Student: The target is a Fis family transcriptional regulator: MKALGKREMGRLERELVACLTDACETAKAEIVGFSWLTHRLDPEDFPGSLRITWVFEQEADKAAAVAGDAKARMLALTCQALDHAGIQLDHPAWHVRYDSEEACARVHGGDWGKRLQGH
The starting minibinder is: MEEEIRLLEELLEEITADKRFQWMRPQIRSLIVDAKKERGFEQIHRALARRKVSLEVEGGSERQLELVRRLVELFAERVRAAQ

Backbone model:
């Protein structure tokens, strides 16, 4: 992977945001208890630092989705978004995290800024 | 629904300019989609109430807090009107 300038990184991230937005809307229609997704990246460590977090309402919904067919669907939607944005990862599954509003409320009082740093 | 969408779009601008809260941009975009479709008011209200907590815990700006608090009120009214 070649180094990207600040303009190229900004364009790439904007495209990723558009593709992940599409993935999010698709998943809201298909996956029980799924609420939203977000990403983080460090421009100095790209694409290896990329993390995509799928957030559910409740821990029970997250657990069911991860244990069932929805896990493969979330990974497929993530890979589609990465492909459309032109981002190649050796192991896309290693960059995906699953979480819940319930757990964030319990452990971090709803502070997603703090919680996402641990992903 | 014009006021709700306008306020959501302004909230999106405010959090985009604030690195502390850029993580919530995807959810706010999704709420705008839902608001334009005029559906899921209970889910929109719940999400906004949770993002209000996030902004309060991390000390959101006066404008961010004003926007989210107004949005929570407006969508609470939408939920009641639909019952």
């Amino acid at each position: 992977m070649k180094a990207l300038g600040k303009r190229e990184m900004g364009r790439l991230e904007r495209e990723l945001v558009a593709c992940l937005t599409d993935a999010c809307e698709t998943a809201k229609a298909e996956i029980v208890g799924f609420s939203w997704l977000t990403h983080r990246l460090d421009p100095e460590d790209f694409p290896g630092s990329l993390r995509i977090t799928w957030v559910f309402e409740q821990e029970a919904d997250k657990a069911a989705a991860v244990a069932g067919d929805a896990k493969a669907r979330m990974l497929a939607l993530t890979c589609q978004a990465l492909d459309h944005a032109g981002i190649q990862l050796d192991h896309p599954a290693w960059h995906v995290r699953y979480d819940s509003e319930e757990a964030c409320a319990r452990v971090h009082g709803g502070d997603w800024g703090k919680r996402l740093q641990g992903h | 629904m014009e006021e709700e969408i306008r306020l959501l779009e302004e909230l999106l601008e405010e959090i985009t300019a604030d690195k502390r809260f850029q993580w919530m941009r995807p959810q706010i975009r999704s709420l705008i989609v839902d608001a334009k479709k005029e559906r899921g008011f209970e889910q929109i209200h719940r999400a906004l109430a949770r993002r209000k907590v996030s902004l309060e815990v991390e000390g959101g700006s006066e404008r961010q807090l004003e926007l989210v608090r107004r949005l929570v009120e407006l969508f609470a009214e939408r939920v009641r009107a639909a019952q």

Tutor: All structures and effects on binding here are computational predictions, not measurements.

Student: What does Q27D/E58M do to the binder?

Tutor: It comes out far behind in the prediction. Binder Q27 rests on target W36, while E58 lies against target D111, despite their like charges, and hydrogen-bonds to the target's G113 backbone. Methionine's side chain cannot make that bond, but the variant has no reliable pose, so the cause is uncertain.

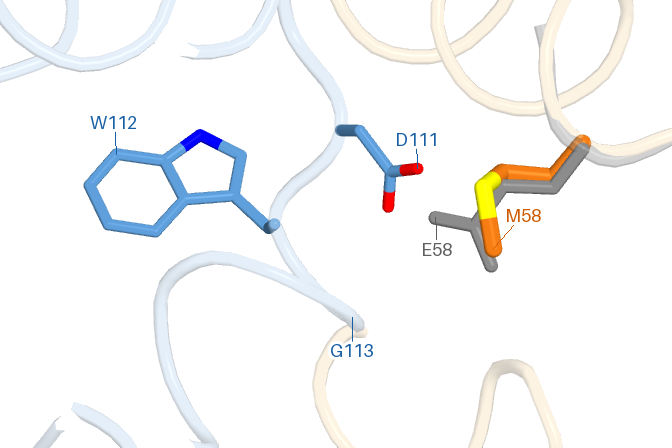
E58M is overlaid on the earlier pose, with the old side chain gray, the new one orange and target D111, W112 and G113 blue. Each close-up shows one of several predicted models, with close polar atoms joined by dashes; the text goes by what most predictions agree on, which may be fewer bonds.

Student: And R29D/R46T?

Tutor: It is predicted to be strongly deleterious, with no dependable placement. Binder R29 only grazes target V17 and T21, whereas R46 forms a salt bridge with target E57. Losing that bridge may matter, though the substitutions cannot be separated.

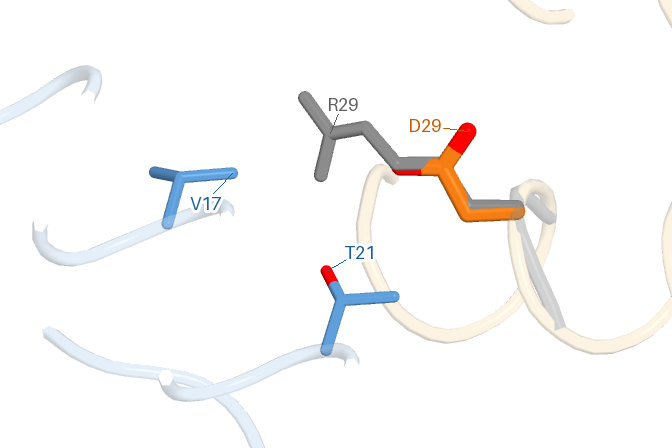
R29D is overlaid on the earlier pose beside target V17 and T21.

Student: What about S30Q/V33E?

Tutor: Expect a much weaker binder. On the binder's second helix, S30 hydrogen-bonds to target E25 and K28, and V33 leans on E25. The new pose is uncertain, but glutamine may be too long here, and glutamate could repel E25.

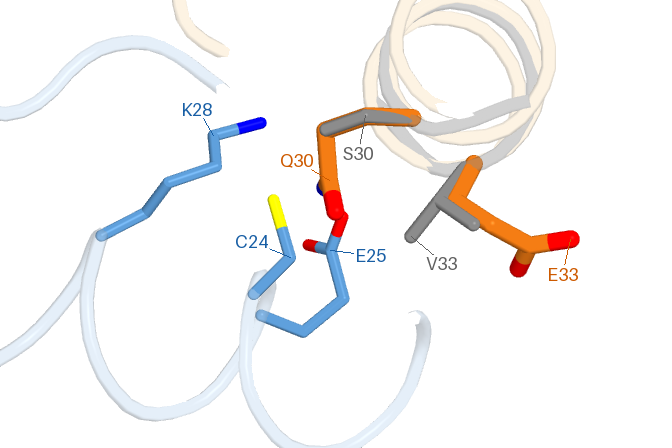
S30Q/V33E is overlaid on the earlier pose near target C24, E25 and K28.

Student: How does R46E/R50H fare?

Tutor: It falls far behind in the prediction, without a convincing pose. Both arginines, on the binder's third helix, pair with target E57. An acid and a mostly neutral histidine probably turn that attraction into repulsion.

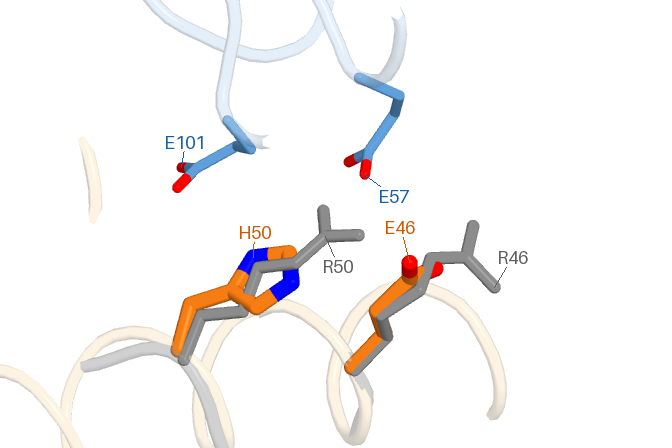
R46E/R50H is overlaid on the earlier pose by target E57 and E101.

Student: What happens with Q27W/E58R?

Tutor: The pair is predicted to be highly deleterious. Binder W27 still meets target W36, and R58 gains a salt bridge with target D111. However, hydrogen bonds to the target backbone at T38, G110 and G113 disappear, as does binder W23's contact with target L116. Better charge pairing apparently cannot repay those losses.

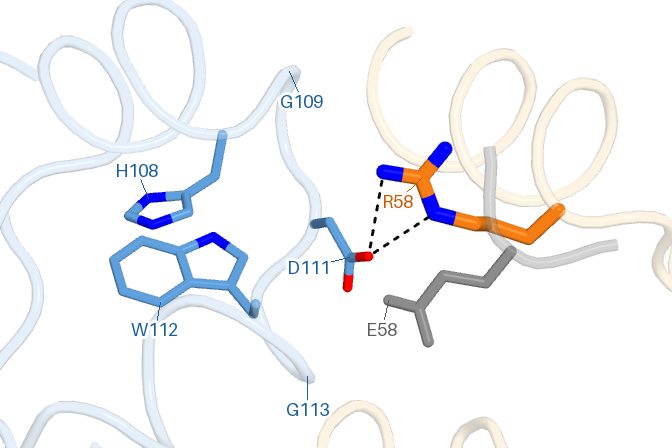
E58R is shown with target D111, W112 and G113.

Student: And W23Y/P26T?

Tutor: It comes out behind in the prediction. Binder W23 nestles against target W36, W112 and L116, with a backbone hydrogen bond to T38. In the variant the pose shifts: Y23 keeps W36 but moves toward target T21, C24, E25 and K28. Binder position 26 trades target L37 and T38 for V17, and S30 and V33 lose target E25.

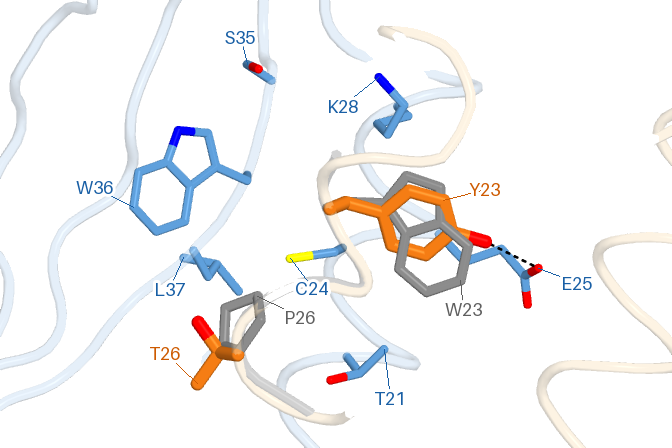
W23Y/P26T is shown near target T21, E25 and W36, with the old binder overlaid on the new pose.

Student: What of R50F/E58Q?

Tutor: This is expected to be a far weaker binder, and it cannot be placed reliably. Phenylalanine cannot reproduce binder R50's salt bridge with target E57, which may outweigh any relief from removing the acid beside target D111.

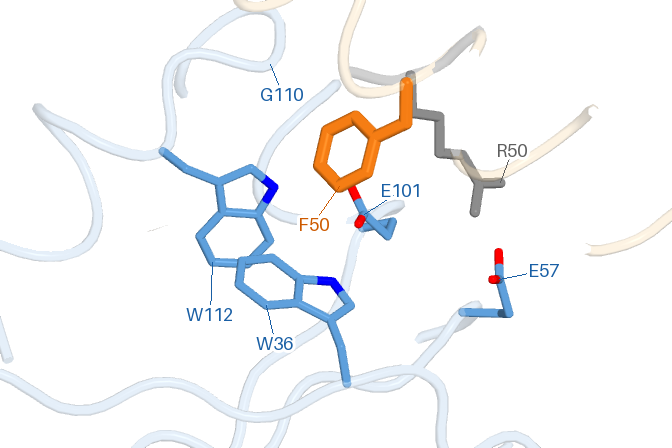
R50F is overlaid on the earlier pose near target E57 and E101.

Student: How about K19E/W23Y?

Tutor: It comes out ahead in the prediction and becomes the incumbent. Binder Y23 keeps tryptophan's contacts with target W36, W112, L116 and T38, and E58 adds a hydrogen bond to the target's W112 backbone. Binder loop position 19 has no lasting contact before or after. A smaller aromatic ring evidently fits, but neither substitution can take sole credit.

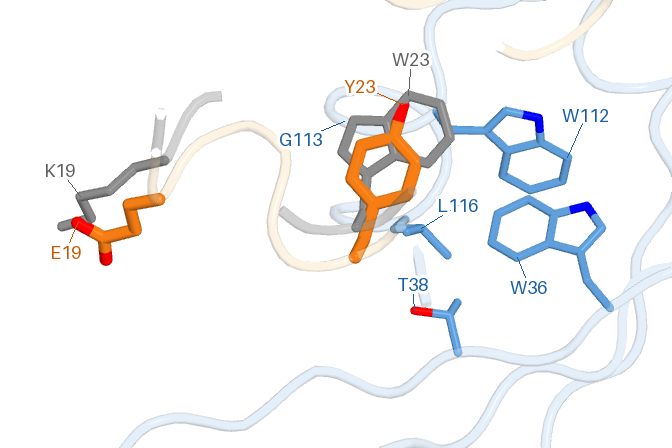
K19E/W23Y is shown with target W36, T38, W112 and L116.

Student: From there, what does D34L/E58N do?

Tutor: It is predicted to be strongly deleterious. Binder D34's salt bridge with target K28 gives way to a glancing leucine contact. N58 hydrogen-bonds to target D111 but loses the W112 and G113 backbone, perhaps because asparagine is too short.

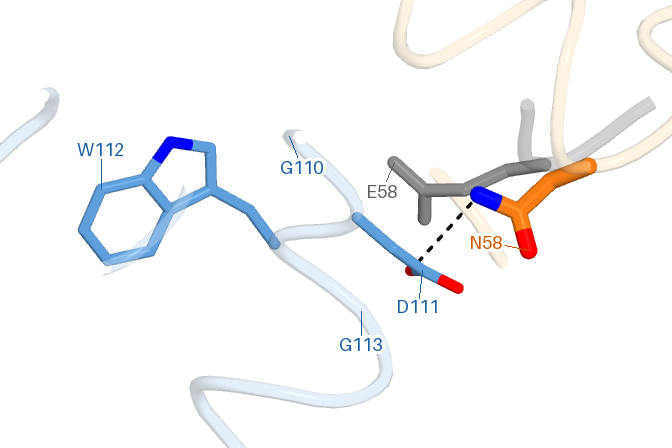
E58N is shown beside target D111, W112 and G113.

Student: And Q27D/R46Y?

Tutor: It lands far behind in the prediction, with no trustworthy pose. Binder Q27 touches target W36, and R46 touches target E57. Plausibly, aspartate sits poorly against an aromatic ring, and tyrosine lacks the charge that suits E57.

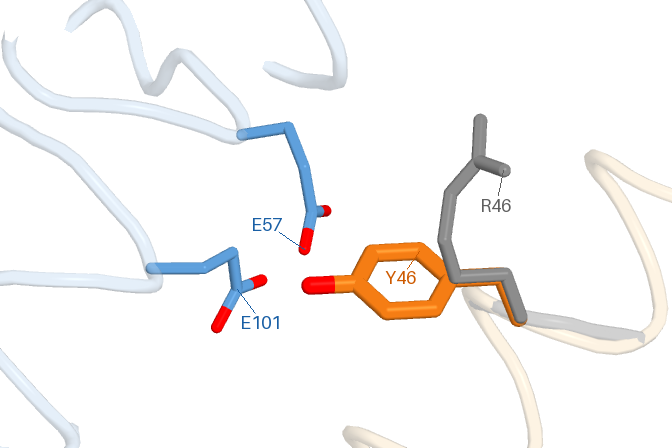
R46Y is overlaid on the earlier pose by target E57 and E101.

Student: What comes of R29I/A49Q?

Tutor: It is expected to be a stronger binder and is carried forward. Binder position 29 swaps a hydrogen bond to target T21 for packing against it, which may suit threonine's methyl group. Position 49 makes no consistent contact either way, although an indirect contribution remains possible.

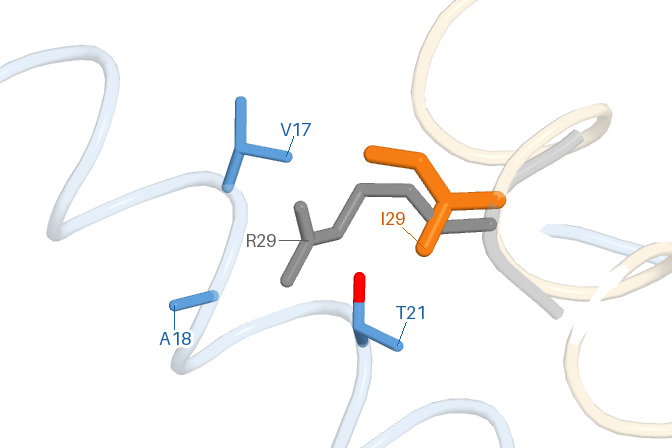
R29I is shown with target V17, A18 and T21.

Student: How does P26T/Q27Y compare?

Tutor: It trails the incumbent in the prediction. Binder Y27 retains target W36, but position 26 goes from brushing target L37, T38 and H39 to resting on T21 and C24. Both rounds with P26T so far fall behind, hinting that proline helps seat this helix.

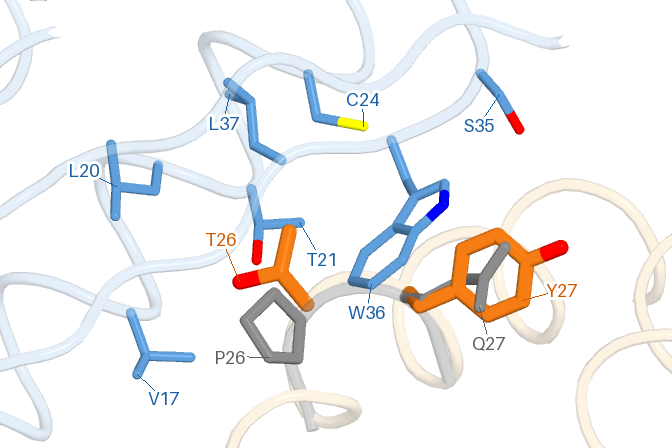
P26T/Q27Y is shown near target T21, C24 and W36.

Student: And Y23K/R46H?

Tutor: A much weaker binder is expected, with no settled pose. Lysine probably fits the nonpolar surface of target W36, W112 and L116 poorly, and histidine is unlikely to preserve the salt bridge with target E57.

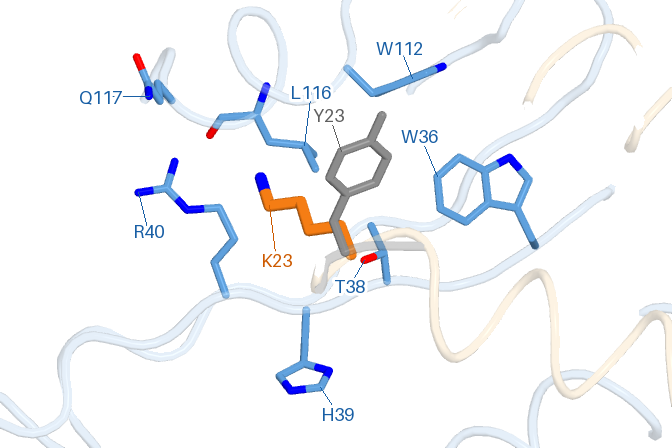
Y23K is overlaid on the earlier pose among target W36, W112 and L116.

Student: What about I29Q/S54N?

Tutor: It is predicted to be highly deleterious, though both positions keep their partners: Q29 touches target T21, and N54 bonds to the target's G110 backbone. Nearby, binder V57 and E58 lose their packing against target D111, and E58 its bond to W112. The larger asparagine may displace them, and new contacts with target E13 and V17 do not appear to compensate.

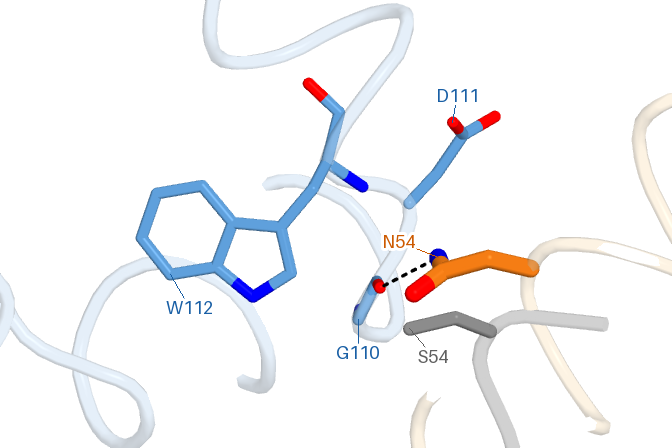
S54N is shown beside target G110, D111 and W112.

Student: What does R50A/R51V give?

Tutor: It comes out far behind in the prediction and has no credible placement. Binder R50 and R51 form salt bridges with target E57 and E101, respectively. Small nonpolar side chains offer neither the reach nor the charge, which likely explains the drop.

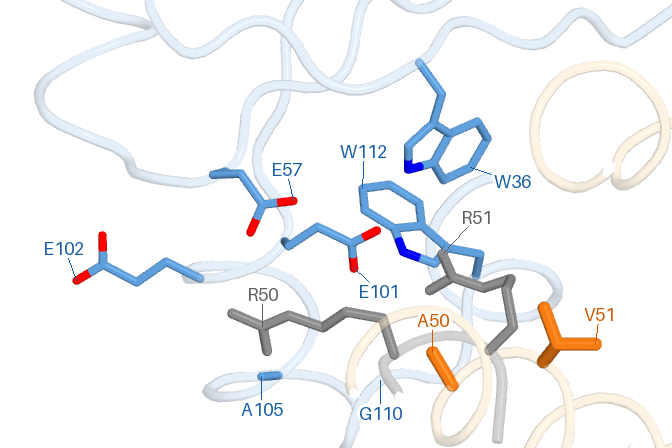
R50A/R51V is shown with target E57, E101 and E102.

Student: And Y23Q/R51H?

Tutor: It is expected to be a weaker binder, in a different pose. Binder Q23 hydrogen-bonds to target T38 and H39 instead of covering W36, W112 and L116, while H51 loses the bridge to target E101. The new polar contacts seem an incomplete replacement.

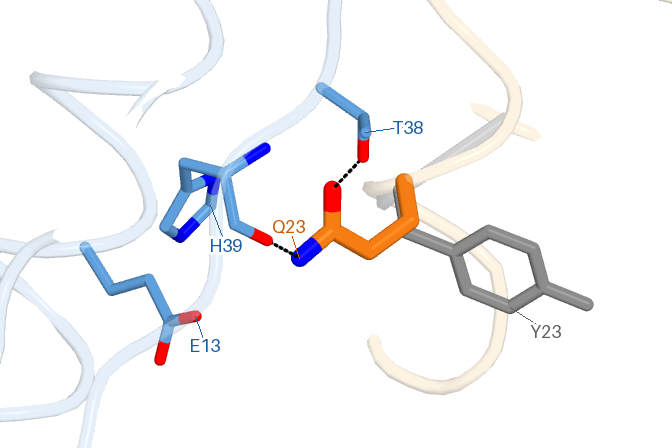
Y23Q is shown near target E13, T38 and H39, with the old binder overlaid on the new pose.

Student: How does R51M/E58Q do?

Tutor: The prediction puts it far behind. Binder M51 loses hold of target E101. Q58 still lies against target D111, without the like charge, but no longer bonds to the W112 and G113 backbone. Either loss could be responsible.

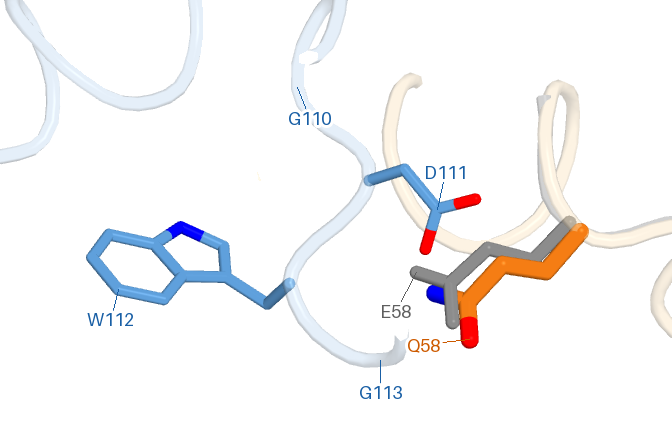
E58Q is shown beside target D111, W112 and G113.

Student: And R50E/V57Y?

Tutor: It is predicted to be strongly deleterious. Binder E50 replaces a salt bridge with a negative charge close to target E57 and E101. Y57 keeps valine's contact with target D111 and adds G109, but repulsion probably dominates.

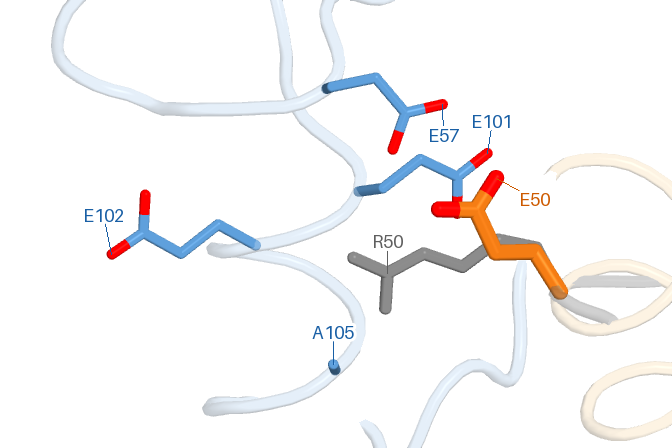
R50E is shown with target E57, E101 and E102.

Student: Which design is best overall?

Tutor: The incumbent carrying K19E/W23Y/R29I/A49Q, which comes out far ahead of the start in the prediction, with a confidently modelled interface: MEEEIRLLEELLEEITADERFQYMRPQIISLIVDAKKERGFEQIHRALQRRKVSLEVEGGSERQLELVRRLVELFAERVRAAQ

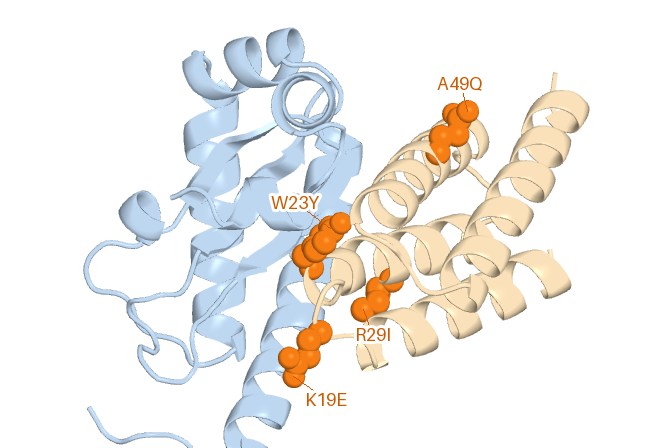
The final complex shows the target in pale blue and the binder in pale orange, with side chains that differ from the start as orange spheres.

Student: What does this target want from a binder?

Tutor: Substitutions come in pairs here, so individual preferences are inferences. On the binder's second helix, the predictions favor an aromatic ring at 23 against target W36, W112 and L116, glutamine at 27 against W36, and isoleucine at 29 against T21. They also favor keeping P26, along with small polar S30, nonpolar V33 and acidic D34 facing target E25 and K28.

On the third helix, they favor arginines at 46, 50 and 51 for target E57 and E101. Binder S54, V57 and E58 follow the target loop from G110 to G113, with serine and glutamate bonding to its backbone.

The predictions argue against removing those arginines, adding acids at 27, 33, 46 or 50, enlarging either serine, or giving up the ring at 23. They also discourage replacing binder E58 merely because it sits near target D111: its backbone hydrogen bonds appear worth the like charge.